Biochemist: How does a small protein grip a patch of strands and loops where greasy side chains lie among acids and bases that are costly to strip of water? That is the problem posed by this site on a bacterial enzyme, the ribosomal protein bS18 alanine N-acetyltransferase.

The target sequence is MLQANNYIIENFSERHLAAVIEIEEISNPTPWKEQTFKNILSSRTLSFVIISGQNVIGFCIASKVADECHLQNISVTASFRKQGIGKYILDTLIKRCALYELQNIILEVRESNKGAQEFYRKNNFNPIGKRKDYYKLGEQRESAVLMSLILP

The starting minibinder is MLTPEEQEDLDILLKKVEDADYTEAVERFFAGRLARVIGKYRERHVAAGTFTRRDAEIMLSHLDQAAEVMPDDPDIAAERDEVARALEAAQ

Backbone model:
């Protein structure tokens, strides 16, 4: 049985910005720029961070568009991976979506990232199609797979 | 009358429909979502007595632009008919 750990969920805010940028730079082969995260702070956001002790160990960047959630970026720091934190973040997002009575969650993931695709598929996301040449891969680009979760 | 947030939602969904890098399945998915969201906002404002000619013109413009990409999409066509009927009833 999963017990409530000392993890704290907080709405993404200015005080988290440095930690989120640091995690992003380590985790994403093509990291988002700082200004992108700053723009999220002034938008209609469902975004949050997960904290262990006093440290941000992961984040979820998502926005509300009409009655849908657009999940844009999710990350867990390397030392906390494979401990169910990713699923905990996703379940937290689903609970937030339920509070806003949203109908689905839509996301895009690199075609080469089979691990993330399997993770989402195990969590009832279904592929919708692709977006050609969306993600950078060195000097080239690779396609994104779009996936959707229909919410109850 | 459509709020700025509602107008932004329509703009975002239309941009998704018009994204040339998406496969047809994805374009169709967003076309259906655009039509459904327009229908939701139309019904909301008709029920509240706040549906305007400007609202209808904005909605028809979005639907017509989506139809340029997806001319045979039945959800776009059906919602276009509903908006046109709502405009007629409001005059």
């Amino acid at each position: 049985m999963l017990q409530a750990n000392n993890y704290i969920i907080e709405n993404f805010s200015e005080r988290h910005l440095a930690a989120v940028i640091e995690i992003e730079e380590i985790s994403n082969p093509t990291p988002w720029k700082e200004q992108t995260f700053k723009n999220i702070l002034s938008s209609r956001t469902l975004s949050f961070v997960i904290i262990s002790g006093q440290n941000v160990i992961g984040f979820c960047i998502a926005s509300k568009v009409a009655d849908e959630c657009h999940l844009q970026n999710i990350s867990v720091t390397a030392s906390f991976r494979k401990q169910g934190i990713g699923k905990y973040i996703l379940d937290t997002l689903i609970k937030r979506c339920a509070l806003y009575e949203l109908q689905n969650i839509i996301l895009e993931v690199r075609e080469s990232n089979k691990g993330a695709q399997e993770f989402y598929r195990k969590n009832n996301f279904n592929p919708i199609g692709k977006r050609k040449d969306y993600y950078k891969l060195g000097e080239q680009r690779e396609s994104a797979v779009l996936m959707s979760l229909i919410l109850p | 009358m459509l709020t700025p947030e509602e107008q932004e939602d329509l703009d975002i969904l239309l941009k998704k429909v018009e994204d040339a890098d998406y496969t047809e399945a994805v374009e169709r998915f967003f076309a259906g979502r655009l039509a459904r969201v327009i229908g939701k906002y139309r019904e909301r404002h008709v029920a509240a007595g706040t549906f305007t000619r400007r609202d209808a013109e904005i909605m028809l413009s979005h639907l017509d632009q989506a139809a340029e990409v997806m001319p045979d999409d039945p959800d776009i066509a059906a919602e276009r008919d509903e908006v046109a009927r709502a405009l007629e009833a409001a005059q």

Structural biologist: Every structure and binding change here is a computational prediction, not an observation. Each step edits the binder and is compared with the baseline, the best design so far.

Biochemist: What does R to Y at position 33, in helix 2, do?

Structural biologist: It is predicted to be harmful. Arginine forms salt bridges with target D67 and E68. Tyrosine instead hydrogen-bonds to D67 and nearby backbone, but those bonds apparently cannot pay for a rigid ring beside the acids.

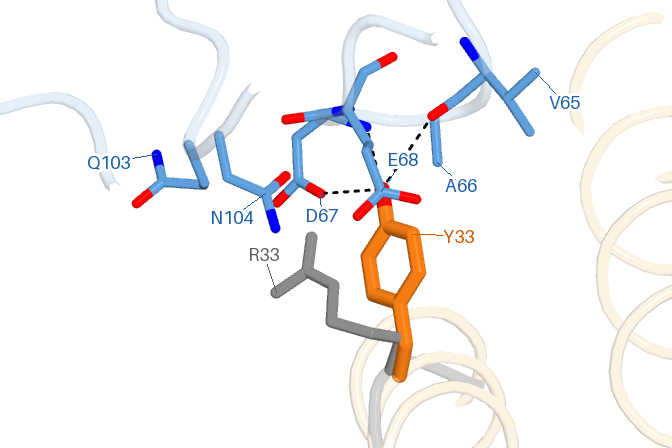
R to Y at position 33 near target V65, D67 and E68, with the old side chain gray, the new orange and target residues blue. Only one of the repeated predictions is pictured each time, with dashes for its possible hydrogen bonds; the text counts only contacts that most of the models share.

Biochemist: And E to Q at position 8, in helix 1?

Structural biologist: That is predicted to be harmless. The salt bridge to target R44 goes, perhaps cheaply because binder E5 and D9 also pair with that arginine. The baseline keeps E8.

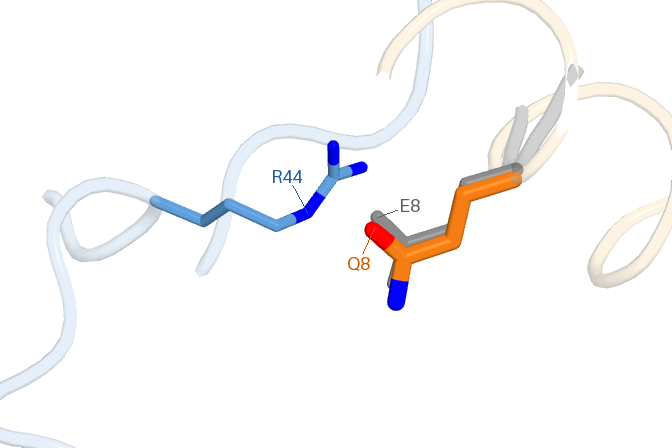
E to Q at position 8 beside target R44.

Biochemist: What about R to P at position 33?

Structural biologist: The prediction is strongly harmful, with no reliable bound arrangement. Proline cannot pair with the target's acids and, lacking a backbone NH, probably disrupts helix 2.

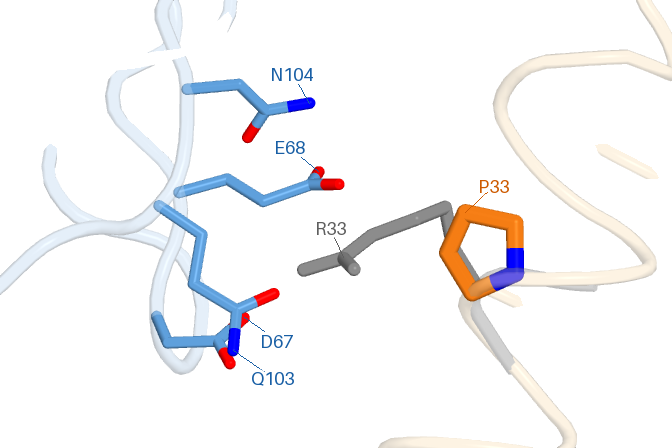
R to P at position 33, overlaid on the baseline pose near target D67 and E68.

Biochemist: T to L at position 23, in the loop between the helices?

Structural biologist: It is predicted to be very harmful, and the model cannot settle on a complex. Threonine lies against target K130, hydrogen-bonding to its backbone through both main chain and side chain. Leucine has no polar group to take the hydroxyl's place, a likely cause.

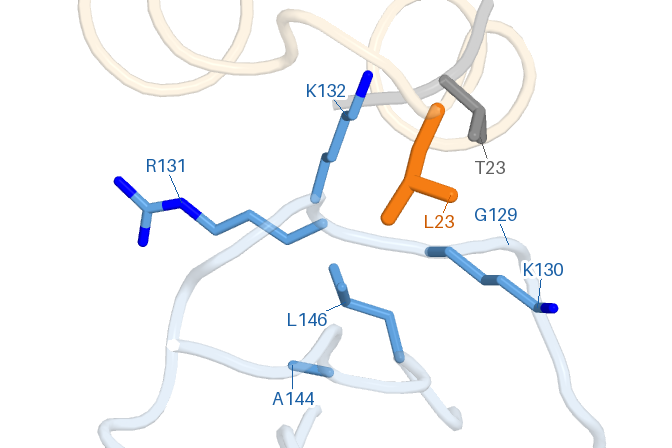
T to L at position 23, overlaid on the baseline pose near target G129 and K130.

Biochemist: How does L to R at position 13 fare?

Structural biologist: This is predicted to be severely harmful, leaving the binder's placement uncertain. The helix 1 leucine rests on target V65, and arginine would presumably force a charge into that hydrophobic contact.

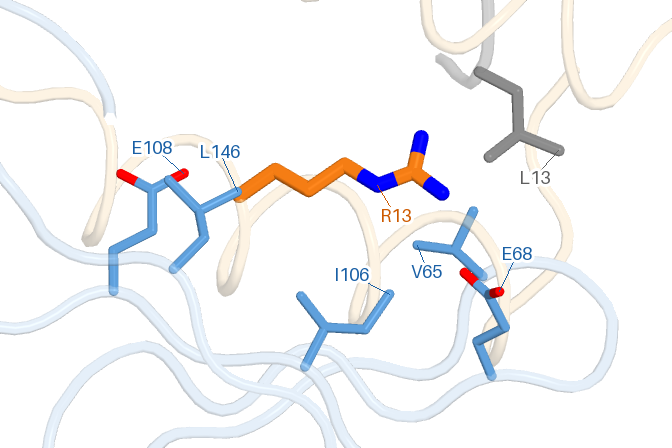
L to R at position 13, overlaid on the baseline pose near target V65 and I106.

Biochemist: Take E to S at position 5 with D to I at position 9.

Structural biologist: Together they are predicted to be very harmful, and no dependable complex emerges. E5 pairs with target R44 and K64, while D9 pairs with R44 and hydrogen-bonds to the A66 backbone. Losing both acids plausibly unmoors helix 1, though their shares cannot be separated.

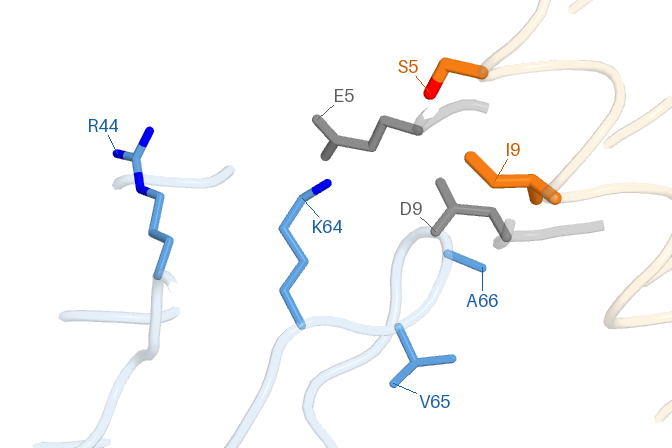
E to S at position 5 and D to I at position 9 near target R44, K64 and A66.

Biochemist: T to D at position 23?

Structural biologist: It is predicted to be helpful and joins the baseline. Aspartate preserves the hydrogen bonds to the target's K130 backbone and adds packing against G129, while binder D21 settles against target K132. A short polar side chain seems to suit this exposed backbone.

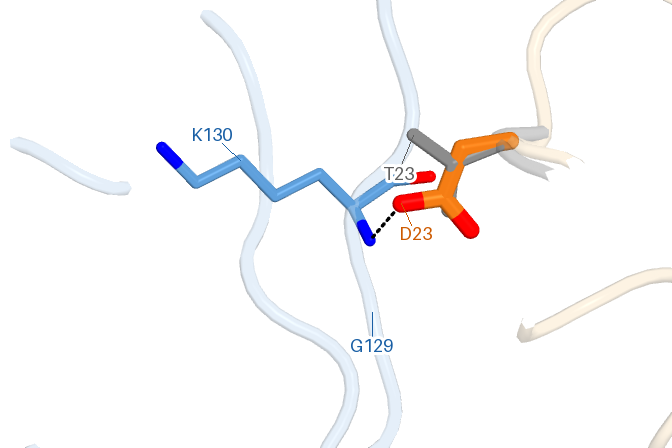
T to D at position 23 beside target G129 and K130.

Biochemist: Next, D to K at position 21 with Y to R at position 22.

Structural biologist: The pair is predicted to be strongly harmful. In this loop, D21 makes a main-chain hydrogen bond with target K132, and Y22 bonds to E108 while lying on R131 and L146. Afterwards lysine only grazes K132, arginine finds no lasting partner, and binder D23 loses its main-chain bond. Added positive charge may be repelled by this basic stretch of the target.

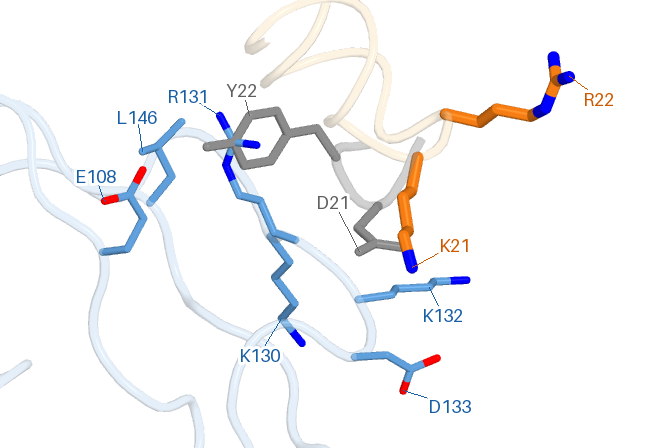
D to K at position 21 and Y to R at position 22 near target E108, R131 and K132.

Biochemist: And R to S at position 33?

Structural biologist: This one is predicted to be helpful, so serine is carried forward. A hydrogen bond to target E68 replaces the salt bridge, and binder V26 and F29 gain packing on target K130 and S148, respectively. A small side chain may let helix 2 seat better, which neither bulky tyrosine nor helix-breaking proline would allow.

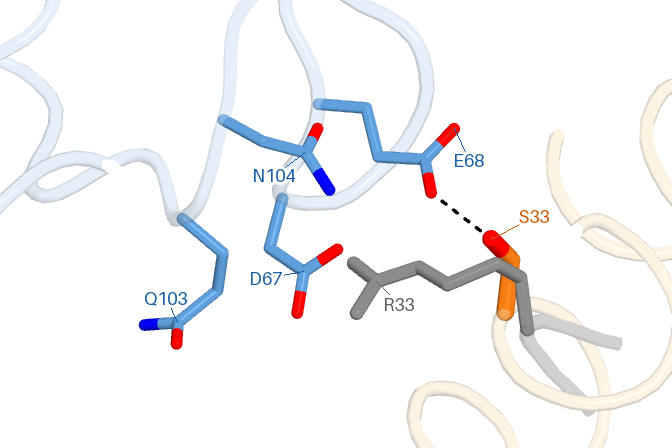
R to S at position 33 near target D67 and E68.

Biochemist: What happens with Y to E at position 22?

Structural biologist: It is predicted to be very harmful. Glutamate keeps none of tyrosine's contacts, and binder D21 and D23 lose their main-chain bonds to the target. A new salt bridge from binder K16 to target E108 does not compensate. The ring probably braces the whole loop.

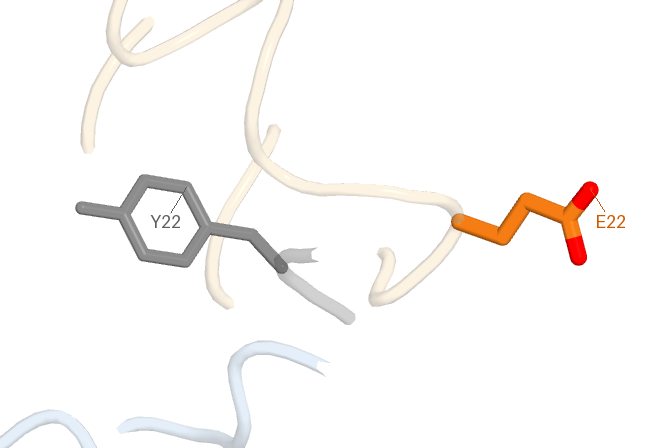
Y to E at position 22, with the old binder overlaid on the new pose.

Biochemist: D to S at position 21, with M to L at position 70?

Structural biologist: The combination is predicted to be harmless and is not adopted. Serine retains the main-chain bond to target K132 and hydrogen-bonds to R131, suggesting that the acid is dispensable. Neither residue at binder position 70 engages the target steadily.

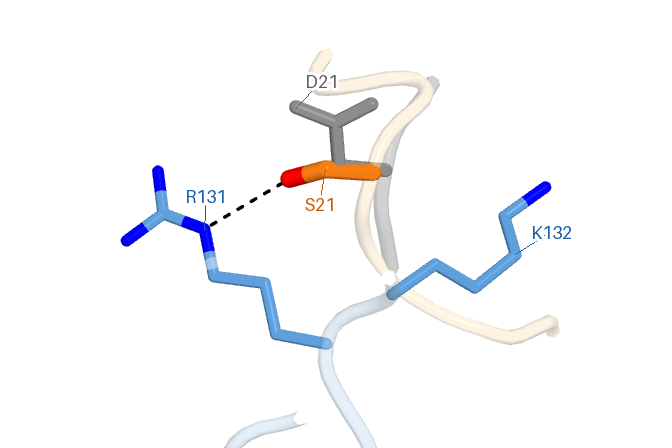
D to S at position 21 beside target R131 and K132.

Biochemist: What about reverting, D to T at position 23?

Structural biologist: That is predicted to be harmless, and D23 stays. Threonine gives up the packing on target G129 but makes the same bonds to K130. Aspartate's earlier advantage may therefore depend on the surrounding design.

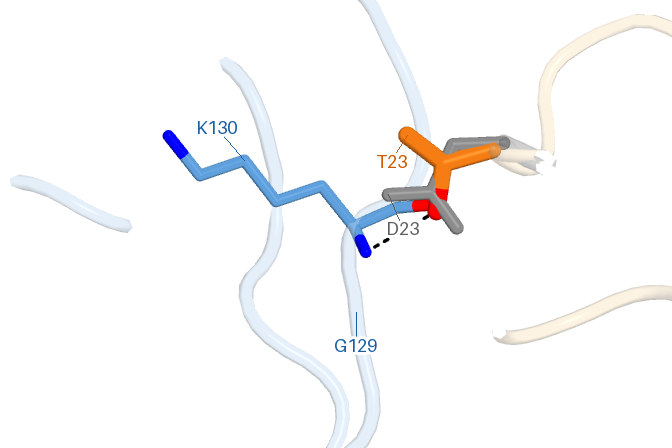
D to T at position 23 beside target G129 and K130.

Biochemist: D to Y at position 23, with Y to R at position 41?

Structural biologist: They are predicted to be severely harmful, yielding no trustworthy docking. Y41, in helix 2, only brushes target A66, whereas D23 grips the K130 backbone. I suspect the bulky ring at 23, but the pairing leaves that unproven.

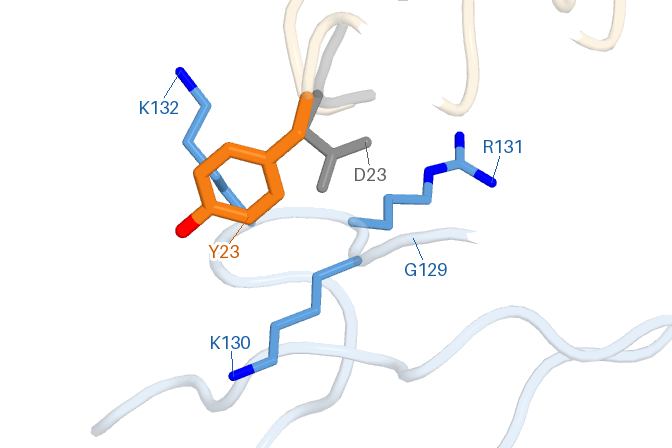
D to Y at position 23 near target G129, K130 and R131.

Biochemist: A to I at position 25, with V to L at position 26?

Structural biologist: The predicted effect is strongly harmful, and the binder docks differently. In the baseline, A25 skims target I128, and V26 nestles among I128, G129, K130 and L146. Their replacements end up by target W32 and T36. The start of helix 2 may have no room for extra bulk.

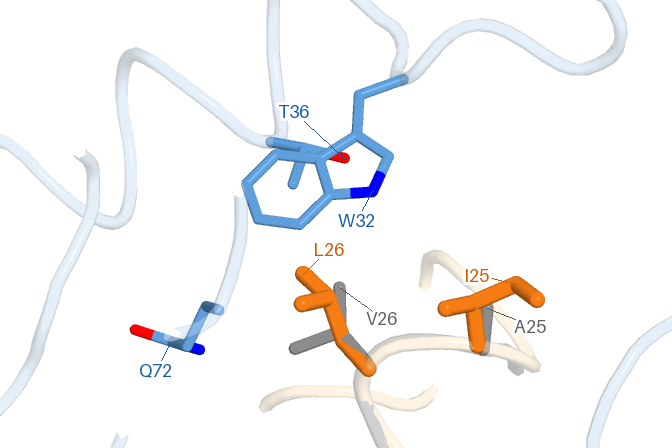
A to I at position 25 and V to L at position 26 near target W32 and T36, with the old binder overlaid on the new pose.

Biochemist: E to R at position 43?

Structural biologist: It is predicted to be harmless. Neither side chain at this helix 2 position holds on to the target, which probably explains why reversing the charge matters little. The baseline stands.

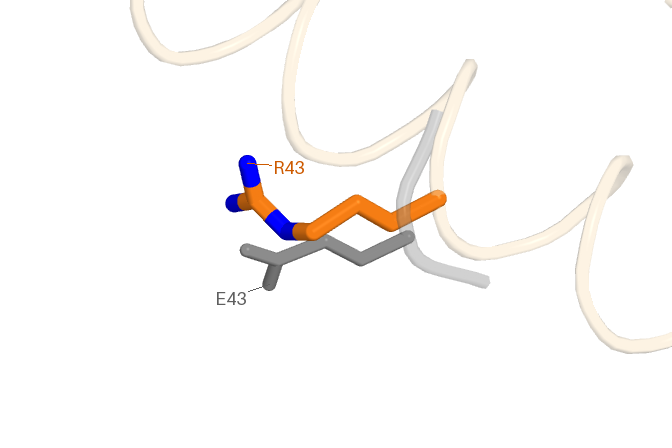
E to R at position 43, with no target residue close enough to draw.

Biochemist: Y to Q at position 22, with R to Y at position 36?

Structural biologist: These are predicted to be very harmful, with no credible binding mode. They remove both the loop's aromatic ring and the salt bridges from R36, in helix 2, to target D67 and E68. Either loss could be responsible.

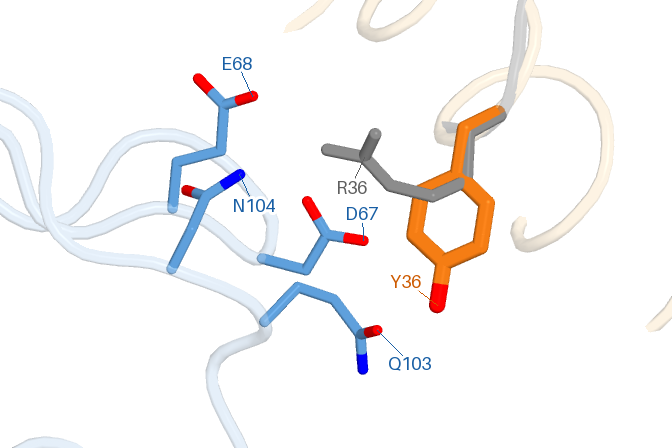
R to Y at position 36, overlaid on the baseline pose near target D67 and E68.

Biochemist: E to Q at position 27, with Y to F at position 41?

Structural biologist: The pair is predicted to be helpful and enters the baseline. Position 27 has no stable target contact before or after, and phenylalanine brushes target A66 as tyrosine does. Binder D9 gains packing on target V65, but the contacts do not really explain the improvement or single out either edit.

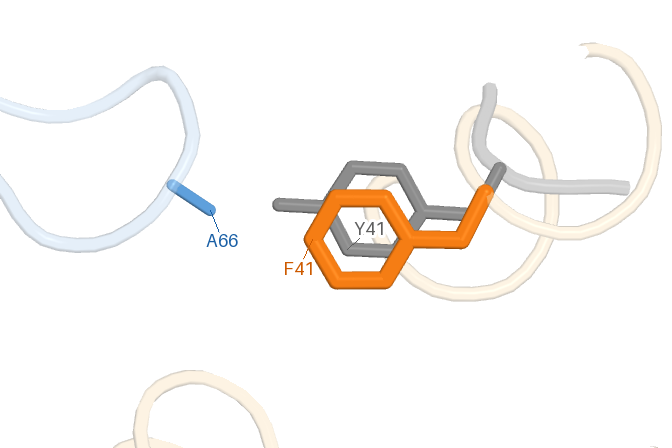
Y to F at position 41 beside target A66.

Biochemist: Which design is best overall?

Structural biologist: The one carrying D23, Q27, S33 and F41. It is predicted to be far better than the start, with a confidently modelled interface.

Its sequence is MLTPEEQEDLDILLKKVEDADYDEAVQRFFAGSLARVIGKFRERHVAAGTFTRRDAEIMLSHLDQAAEVMPDDPDIAAERDEVARALEAAQ

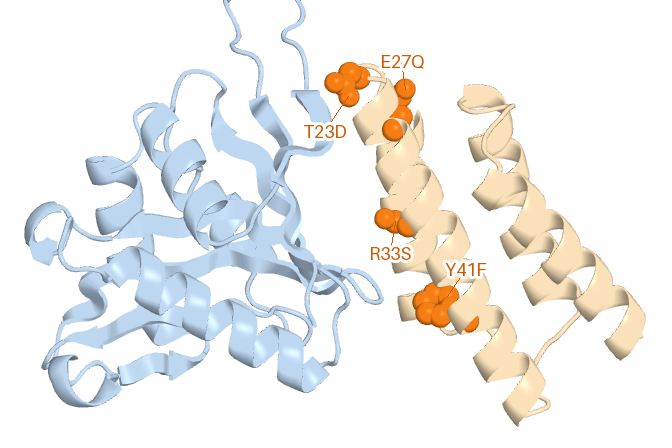
The final complex, with the target pale blue, the binder pale orange and side chains that differ from the start as orange spheres.

Biochemist: So what does this target want from a binder?

Structural biologist: The predictions favor a hydrophobic center with matched polar edges. Binder I12 and L13 cover target V65, while V26, F29 and F30 cover the patch around I106, I128 and L146. Acids at binder 5 and 9 face target R44, and bases at 36 and 40 face D67, though neither set is tested singly.

In the loop, the predictions favor tyrosine at 22 and a short polar residue, aspartate or threonine, at 23, with the main chain bonded to target K130 and K132. At 33 they favor a small hydrogen-bonding serine facing target E68. They disfavor arginine at 13, losing the ring at 22, large side chains at 23, enlarging 25 and 26 together, and tyrosine or proline at 33.